The target is an NTF2 fold domain-containing protein from Flavobacteriales.

Target sequence: MKKKFLLLICMLPALLLAQQGKNKPCNDKKRRIDELPCTIIERYGTDVIPDEETLIKYIDILINKRYSVDAEELKPYQISLIANEKVWKTVIKLNCRFCKAYININKNTGEVLNFYRSEE

Starting minibinder sequence: PPLSEEELIEMMKRMLVAQFYALAEMGNVTVLEQTRRILKKLADEPEARQFIKDVEPSLDEAIRVGRRRARELAREANQ

Co-folded model of the target and the binder:
Amino acid sequence: MKKKFLLLICMLPALLLAQQGKNKPCNDKKRRIDELPCTIIERYGTDVIPDEETLIKYIDILINKRYSVDAEELKPYQISLIANEKVWKTVIKLNCRFCKAYININKNTGEVLNFYRSEE
Amino acid sequence: PPLSEEELIEMMKRMLVAQFYALAEMGNVTVLEQTRRILKKLADEPEARQFIKDVEPSLDEAIRVGRRRARELAREANQ
Repeated sequence: MKKKFLLLICMLPALLLAQQGKNKPCNDKKRRIDELPCTIIERYGTDVIPDEETLIKYIDILINKRYSVDAEELKPYQISLIANEKVWKTVIKLNCRFCKAYININKNTGEVLNFYRSEE
Repeated sequence: PPLSEEELIEMMKRMLVAQFYALAEMGNVTVLEQTRRILKKLADEPEARQFIKDVEPSLDEAIRVGRRRARELAREANQ
């Protein structure tokens, strides 16, 4: 029992590597508005947006500029880390019925990777 | 000549750590970080807790090395 479980753990990196190789071909030039780049760039030794507090301030600016609205009216933001903790995903409920804004930001570089609106 | 349970476990740890460093040299931080997240969840199981605890320092180091390698590759791509 224990040995079988430990053997599965030892296979884990190889299984994840094989899964990575089955992904669809990467084409960042033809990327859809809601798709992340295949490679998430890291350029700096310290992340530009290291925590949620910093992220929220950045999102406030982006939302105010894009939609000309007081960002406080749209809080709380739904925040998560995706892409192996390299990308901040933020989902924001907009004032229109069932409308959401999606903002994906590179944690290390601060680059806005996706910024789009989706309707229900 | 059969290996003891302790010897088999040590061999499995060495094999696992070797995979970490191979991935680090490739700059494949994605797979290394996926591995870390899954192992942290599996560490709640008493059967694997010590095994995972024993390899975590090597995995953390491999991630640091892998991130450094990935940054080198990114700089070259930007030239």

All structures and binding effects described here are computed, and none is measured.

The first variant, R14->E, is predicted to boost binding greatly. In the binder's first helix, R14 has no stable partner, whereas E14 rests against target K65. The binder also shifts: its M15 gains contacts with target C10, E111 and V112, while its F20 draws away from target P13. A negative side chain probably suits the neighborhood of target K65 and R66 better than a positive one, although the benefit may also come through the new pose. This variant becomes the parent sequence, on which further changes are made.

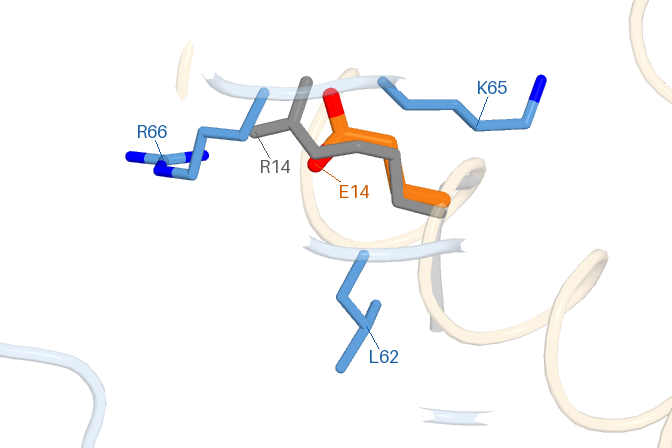
R14->E near target L62, K65 and R66 (blue), with the old side chain in gray, the new one in orange, and the old binder overlaid on the new pose. These views use one predicted model apiece and draw its polar contacts as dashes; some don't hold up in repeat predictions, and the text doesn't count them.

E25->P + V31->I is predicted to diminish binding sharply. In the parent sequence, E25 of helix 1 forms a salt bridge with target K57, and V31 of helix 2 sits among target P13, L16, L17 and Q20. The variant cannot be placed reliably, so its contacts are unknown. Proline removes the charge and tends to disrupt helices, while isoleucine may crowd the valine's site. Either could be responsible, and neither is kept.

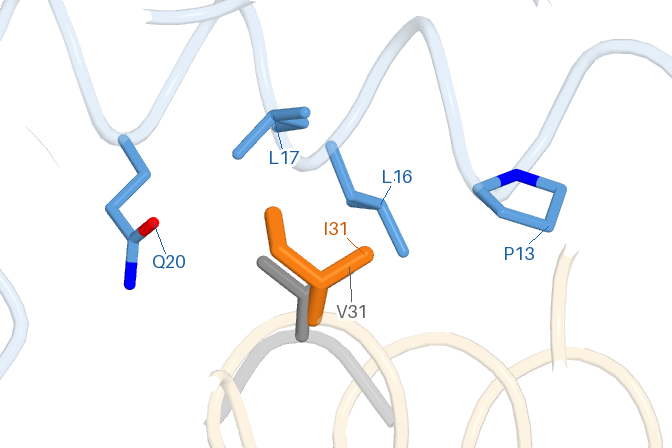
V31->I among target P13, L16, L17 and Q20, with the variant superimposed on the earlier pose.

For Q34->V + A48->N, the predicted effect is severely damaging, and the parent sequence stands. Binder Q34, in helix 2, only grazes target L16, while the loop residue A48 lies against target F5. No dependable complex emerges for the variant. Asparagine may be too polar or too large beside that aromatic ring, and valine favors helices less than glutamine does, but the two effects cannot be separated.

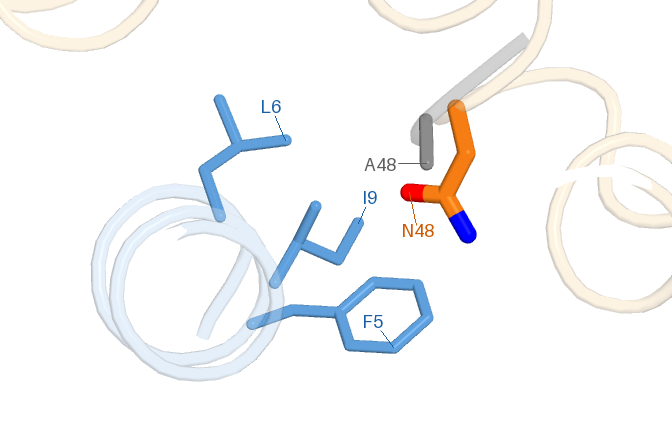
A48->N beside target F5, L6 and I9, with the variant placed in the earlier pose.

M11->Y + N28->S + E45->D + E76->D is predicted to be highly damaging and is not carried forward. Beforehand, binder M11 brushes target R66, and binder N28 hydrogen-bonds to target Q20 and touches I40. Binder E45 lies against target F5, and binder E76 forms a salt bridge with target R43. Three of the changes shorten a side chain, so even those that preserve charge could leave a partner out of reach. Without a trustworthy pose, this remains a guess.

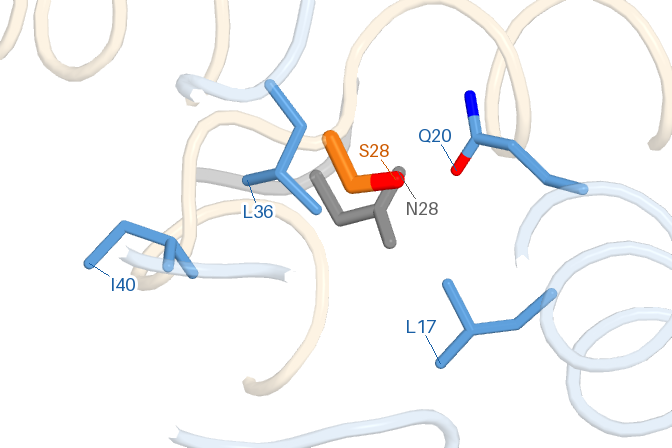
N28->S with target L17, Q20, L36 and I40.

The single change A18->F is predicted to diminish binding greatly. A18, in helix 1, fits against target Y58 and I61. Phenylalanine retains both and adds target I49, and binder L73 gains target I40. However, binder Q19 loses target Y58, binder N28 loses target I40, and binder I52 loses target I9. The ring probably needs more room than the site offers, making its extra contact at the expense of the wider fit. Alanine stays.

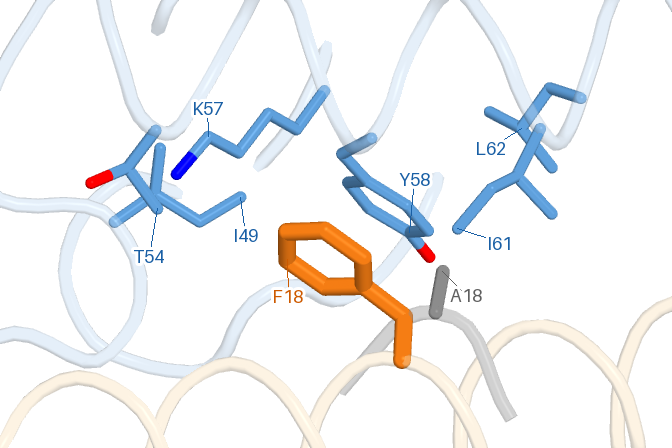
A18->F amid target I49, T54, K57, Y58, I61 and L62.

L8->W + L73->M is predicted to be advantageous. Near the start of helix 1, L8 scarcely reaches target K3, while W8 lies against both K3 and L6. In helix 3, L73 rests on target R43, whereas M73 only skims I40, R43 and Y44. There are losses too: binder M12 from target L6 and L7, and binder L42 from target I9. Tryptophan's broad ring can cover a leucine and the hydrocarbon part of a lysine, which may help, but neither change is tested alone. Both enter the parent sequence.

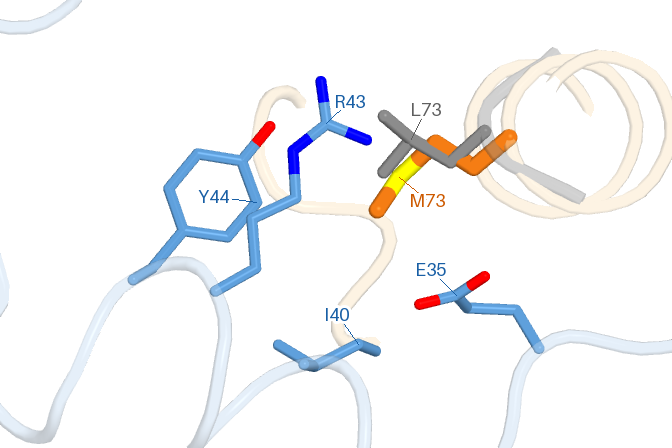
L73->M next to target E35, I40, R43 and Y44.

With N28->D + N78->V, binding is predicted to diminish steeply, and both changes are dropped. Binder N28, in the loop after helix 1, hydrogen-bonds to target Q20 and contacts I40, while binder N78 has only a glancing contact with target R31. The variant has no convincing bound arrangement. Aspartate resembles asparagine in shape but adds a charge and loses the amide's ability to donate a hydrogen bond. That could matter here, though the valine may also contribute.

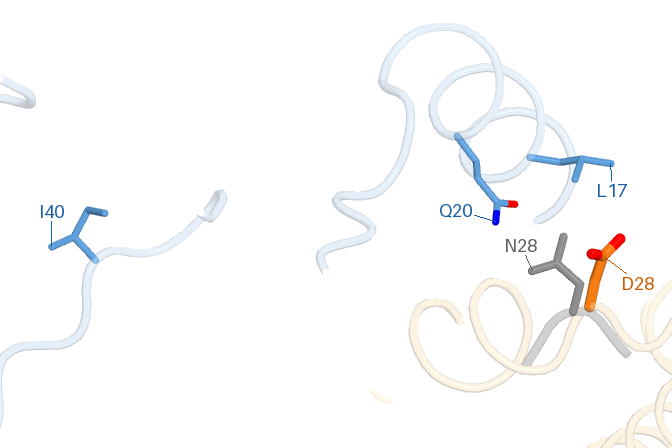
N28->D alongside target L17, Q20 and I40.

M15->L is predicted to be strongly damaging. From helix 1, methionine reaches target C10, E111 and V112, whereas leucine meets target Y58 and L62 instead. Binder E14 gains a salt bridge with target K65, but binder N28 loses target I40 and binder R69 loses its hydrogen bond to target Y44. Since both side chains are hydrophobic, shape is the likely issue: branched leucine may be unable to follow the path of a slender, flexible methionine. The parent sequence keeps M15.

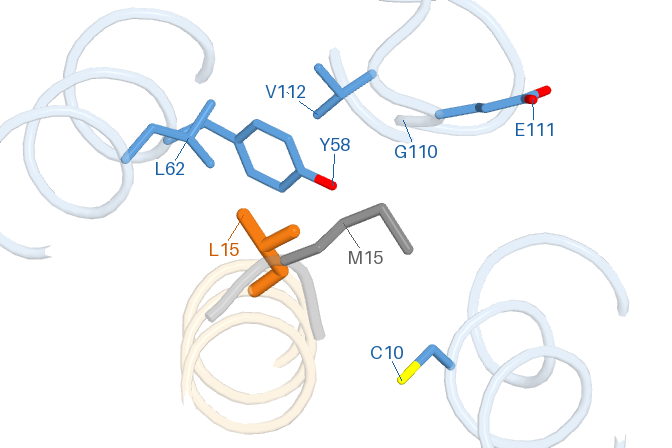
M15->L surrounded by target C10, Y58, L62, G110, E111 and V112.

The pair A18->L + Q19->M is predicted to diminish binding substantially and is set aside. Binder A18 contacts target Y58 and I61, but L18 finds no lasting partner. Binder Q19 hydrogen-bonds to the backbone of target C10 and T109 and touches V48 and Y58, while M19, lacking the amide, meets only target P13. The binder moves, and its M15 loses target C10 and E111. Extra bulk at position 18 and lost hydrogen bonds at 19 are both plausible causes.

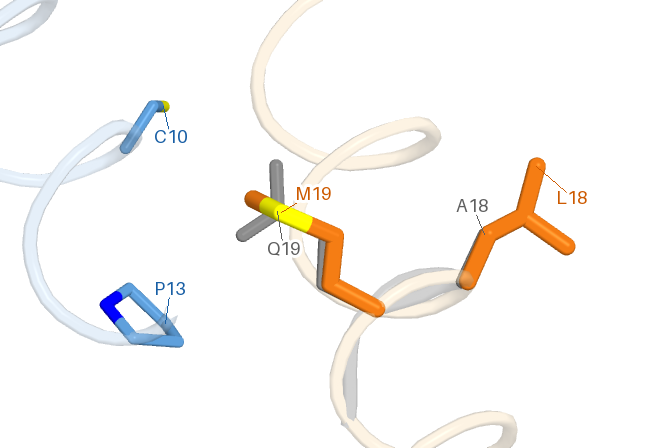
A18->L + Q19->M with target C10 and P13, the old binder overlaid on the new pose.

E5->A + L16->K + Q34->N + M73->N is predicted to be very damaging, leaving the parent sequence as it is. Binder E5, Q34 and M73 make only marginal contacts, whereas L16 in helix 1 sits against target C10 and P13. Putting a charged lysine on that nonpolar surface would probably be costly. The variant yields no reliable pose, however, and the other changes may share the blame.

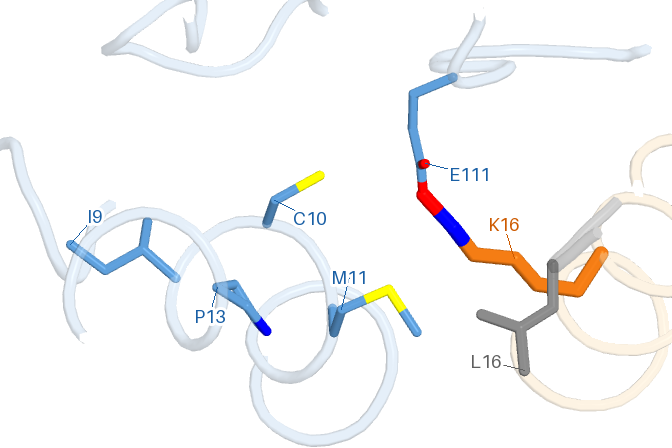
L16->K near target I9, C10, M11, P13 and E111.

Under M15->F, binding is predicted to diminish greatly. Phenylalanine keeps methionine's contacts with target C10 and E111, and trades target V112 for M11 and G110. Nearby, binder A18 loses target I61 and binder Q19 loses target Y58. The rigid ring may push this stretch of helix 1 out of place. Together with the leucine variant, this suggests that hydrophobicity alone is insufficient at position 15, and methionine is retained.

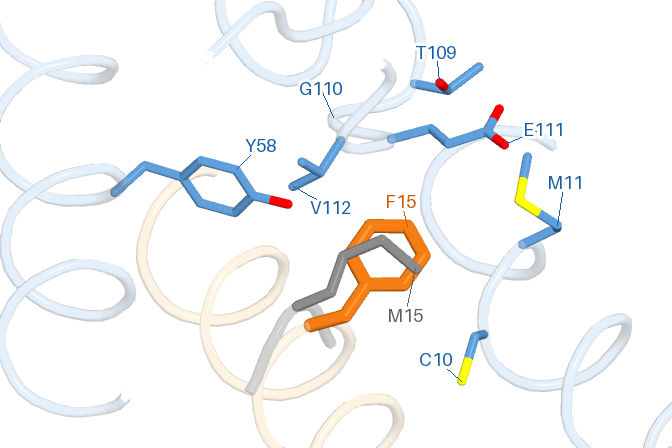
M15->F among target C10, M11, Y58, G110, E111 and V112.

I9->V + F20->A + E47->D + M73->L is predicted to boost binding. In helix 1, V9 settles against target L6, which I9 only brushed, and A20 gives up the faint contact of F20 with target P13. The binder's loop residue D47 rests on target F5, replacing light contacts with target M1, K2 and L6. Restored L73 again lies against target R43. Elsewhere, binder L42 regains target I9, while binder E14 and L39 lose target K65 and L12, respectively. Several small improvements in fit may add up, with no single change isolated. All four pass into the parent sequence.

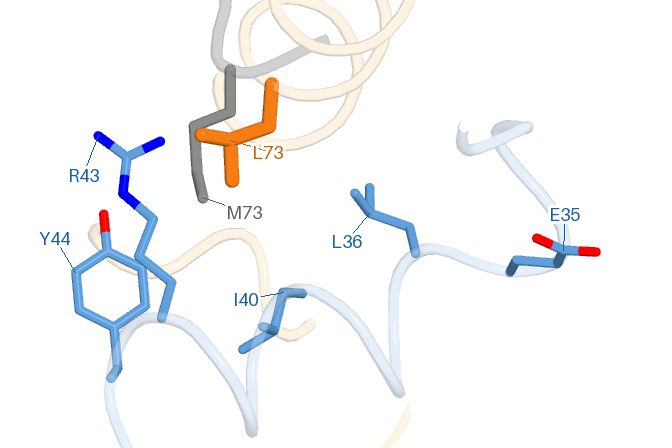
M73->L beside target E35, L36, I40, R43 and Y44.

E14->R + E33->M is predicted to be severely damaging and is discarded. In the parent sequence, E14 now forms a salt bridge with target R66, while E33 in helix 2 has no consistent partner. The variant cannot be positioned with confidence. Arginine at 14 would replace attraction with repulsion, an explanation that agrees with the first variant, although an effect of M33 cannot be excluded.

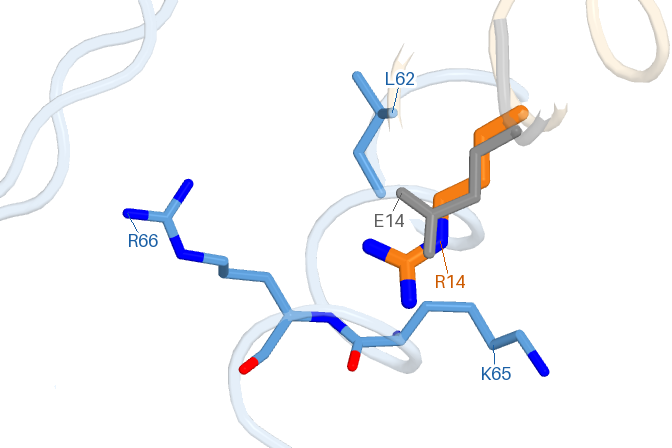
E14->R with target L62, K65 and R66.

M11->I is predicted to be tolerated, with binding about the same. Binder M11, in helix 1, lightly touches target R66, V112 and F115, and isoleucine sits more firmly on the latter two. Binder L3 gains target F115, and binder M12 gains target L6 and L7. In exchange, binder W8 loses target L6, binder L16 loses target P13, and binder Q19 loses its hydrogen bond to the target T109 backbone. Gains and losses appear to cancel, and the parent sequence keeps M11.

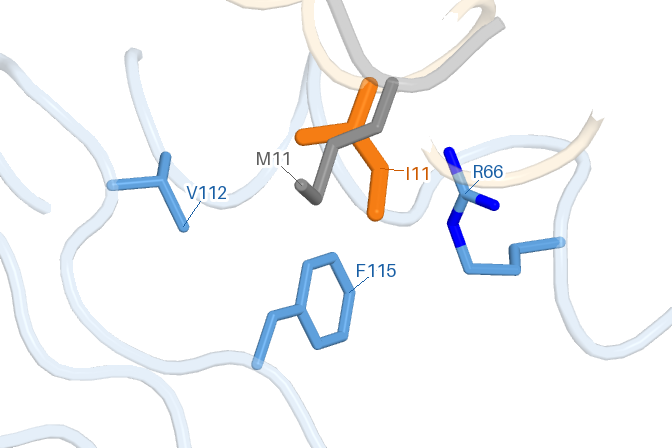
M11->I next to target R66, V112 and F115.

For R69->V, the predicted effect is essentially neutral. Binder R69, in helix 3, hydrogen-bonds to target Y44 but also lies close to the like charge of target R43. Valine has no steady contact with either, so relief from repulsion may offset the lost bond. Among other adjustments, binder Q19 trades its backbone partner T109 for A14 on the target, and binder W8 gains target L7. The change is not adopted.

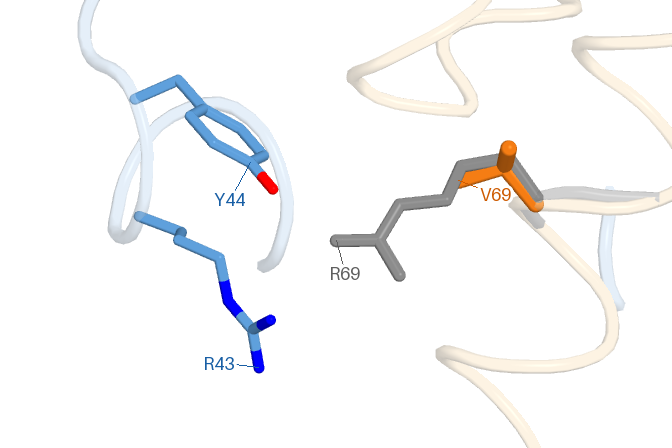
R69->V alongside target R43 and Y44.

E7->W + A18->Y is predicted to diminish binding sharply. In helix 1, W7 lies against target R66 and F115, where E7 hardly reached R66. Y18, however, meets target T54 in place of Y58 and I61. Binder E14 gains target K65 but loses its salt bridge to R66, and binder M15 loses target C10. Crowding at position 18 would fit the phenylalanine and leucine variants, though W7 might also disturb the salt bridge. Neither change is kept.

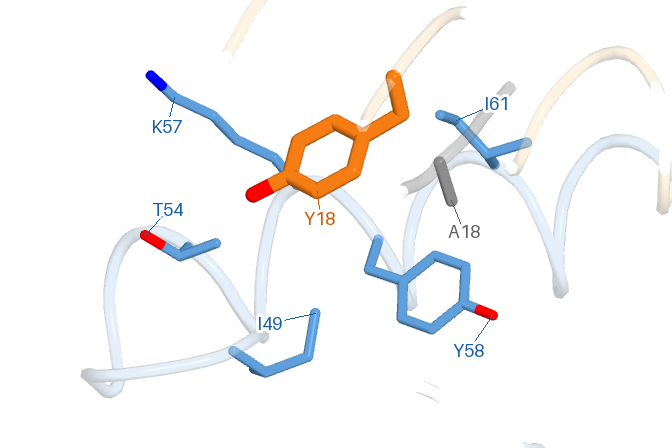
A18->Y amid target I49, T54, K57, Y58 and I61.

The best design overall carries L8->W + I9->V + R14->E + F20->A + E47->D. Together these changes are predicted to boost binding greatly over the starting design, and the interface is modelled with confidence.

Final sequence: PPLSEEEWVEMMKEMLVAQAYALAEMGNVTVLEQTRRILKKLADEPDARQFIKDVEPSLDEAIRVGRRRARELAREANQ

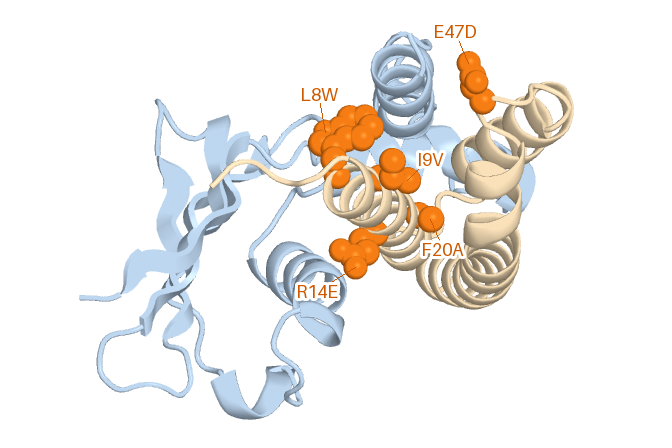
The whole final complex, with the target in pale blue, the binder in pale orange, and side chains that differ from the start as orange spheres.

The predictions favor a binder whose first helix fits closely against the target. The clearest preferences, each supported by a single change, are glutamate at binder position 14 near target K65 and R66, flexible methionine at 15 against target C10 and E111, and small alanine at 18 against target Y58 and I61.

Evidence from combined changes is less direct. It favors keeping the binder's nonpolar L16, V31 and A48 along the hydrophobic target helix running through F5 to L17. It also supports amides at binder positions 19 and 28, for hydrogen bonds to the target backbone and target Q20, and an acid at 25 facing target K57. Binder W8, V9, A20 and D47 belong to favorable combinations, with their individual worth unresolved. Binder positions 11 and 69 are more forgiving, accepting isoleucine and valine, respectively.

The predictions argue against arginine at binder position 14, leucine or phenylalanine at 15, and bulk at 18. More tentatively, they disfavor charge at 16 or 28 and proline at 25. Above all, they favor side chains that preserve the surrounding fit over larger ones that gain a contact while dislodging their neighbors.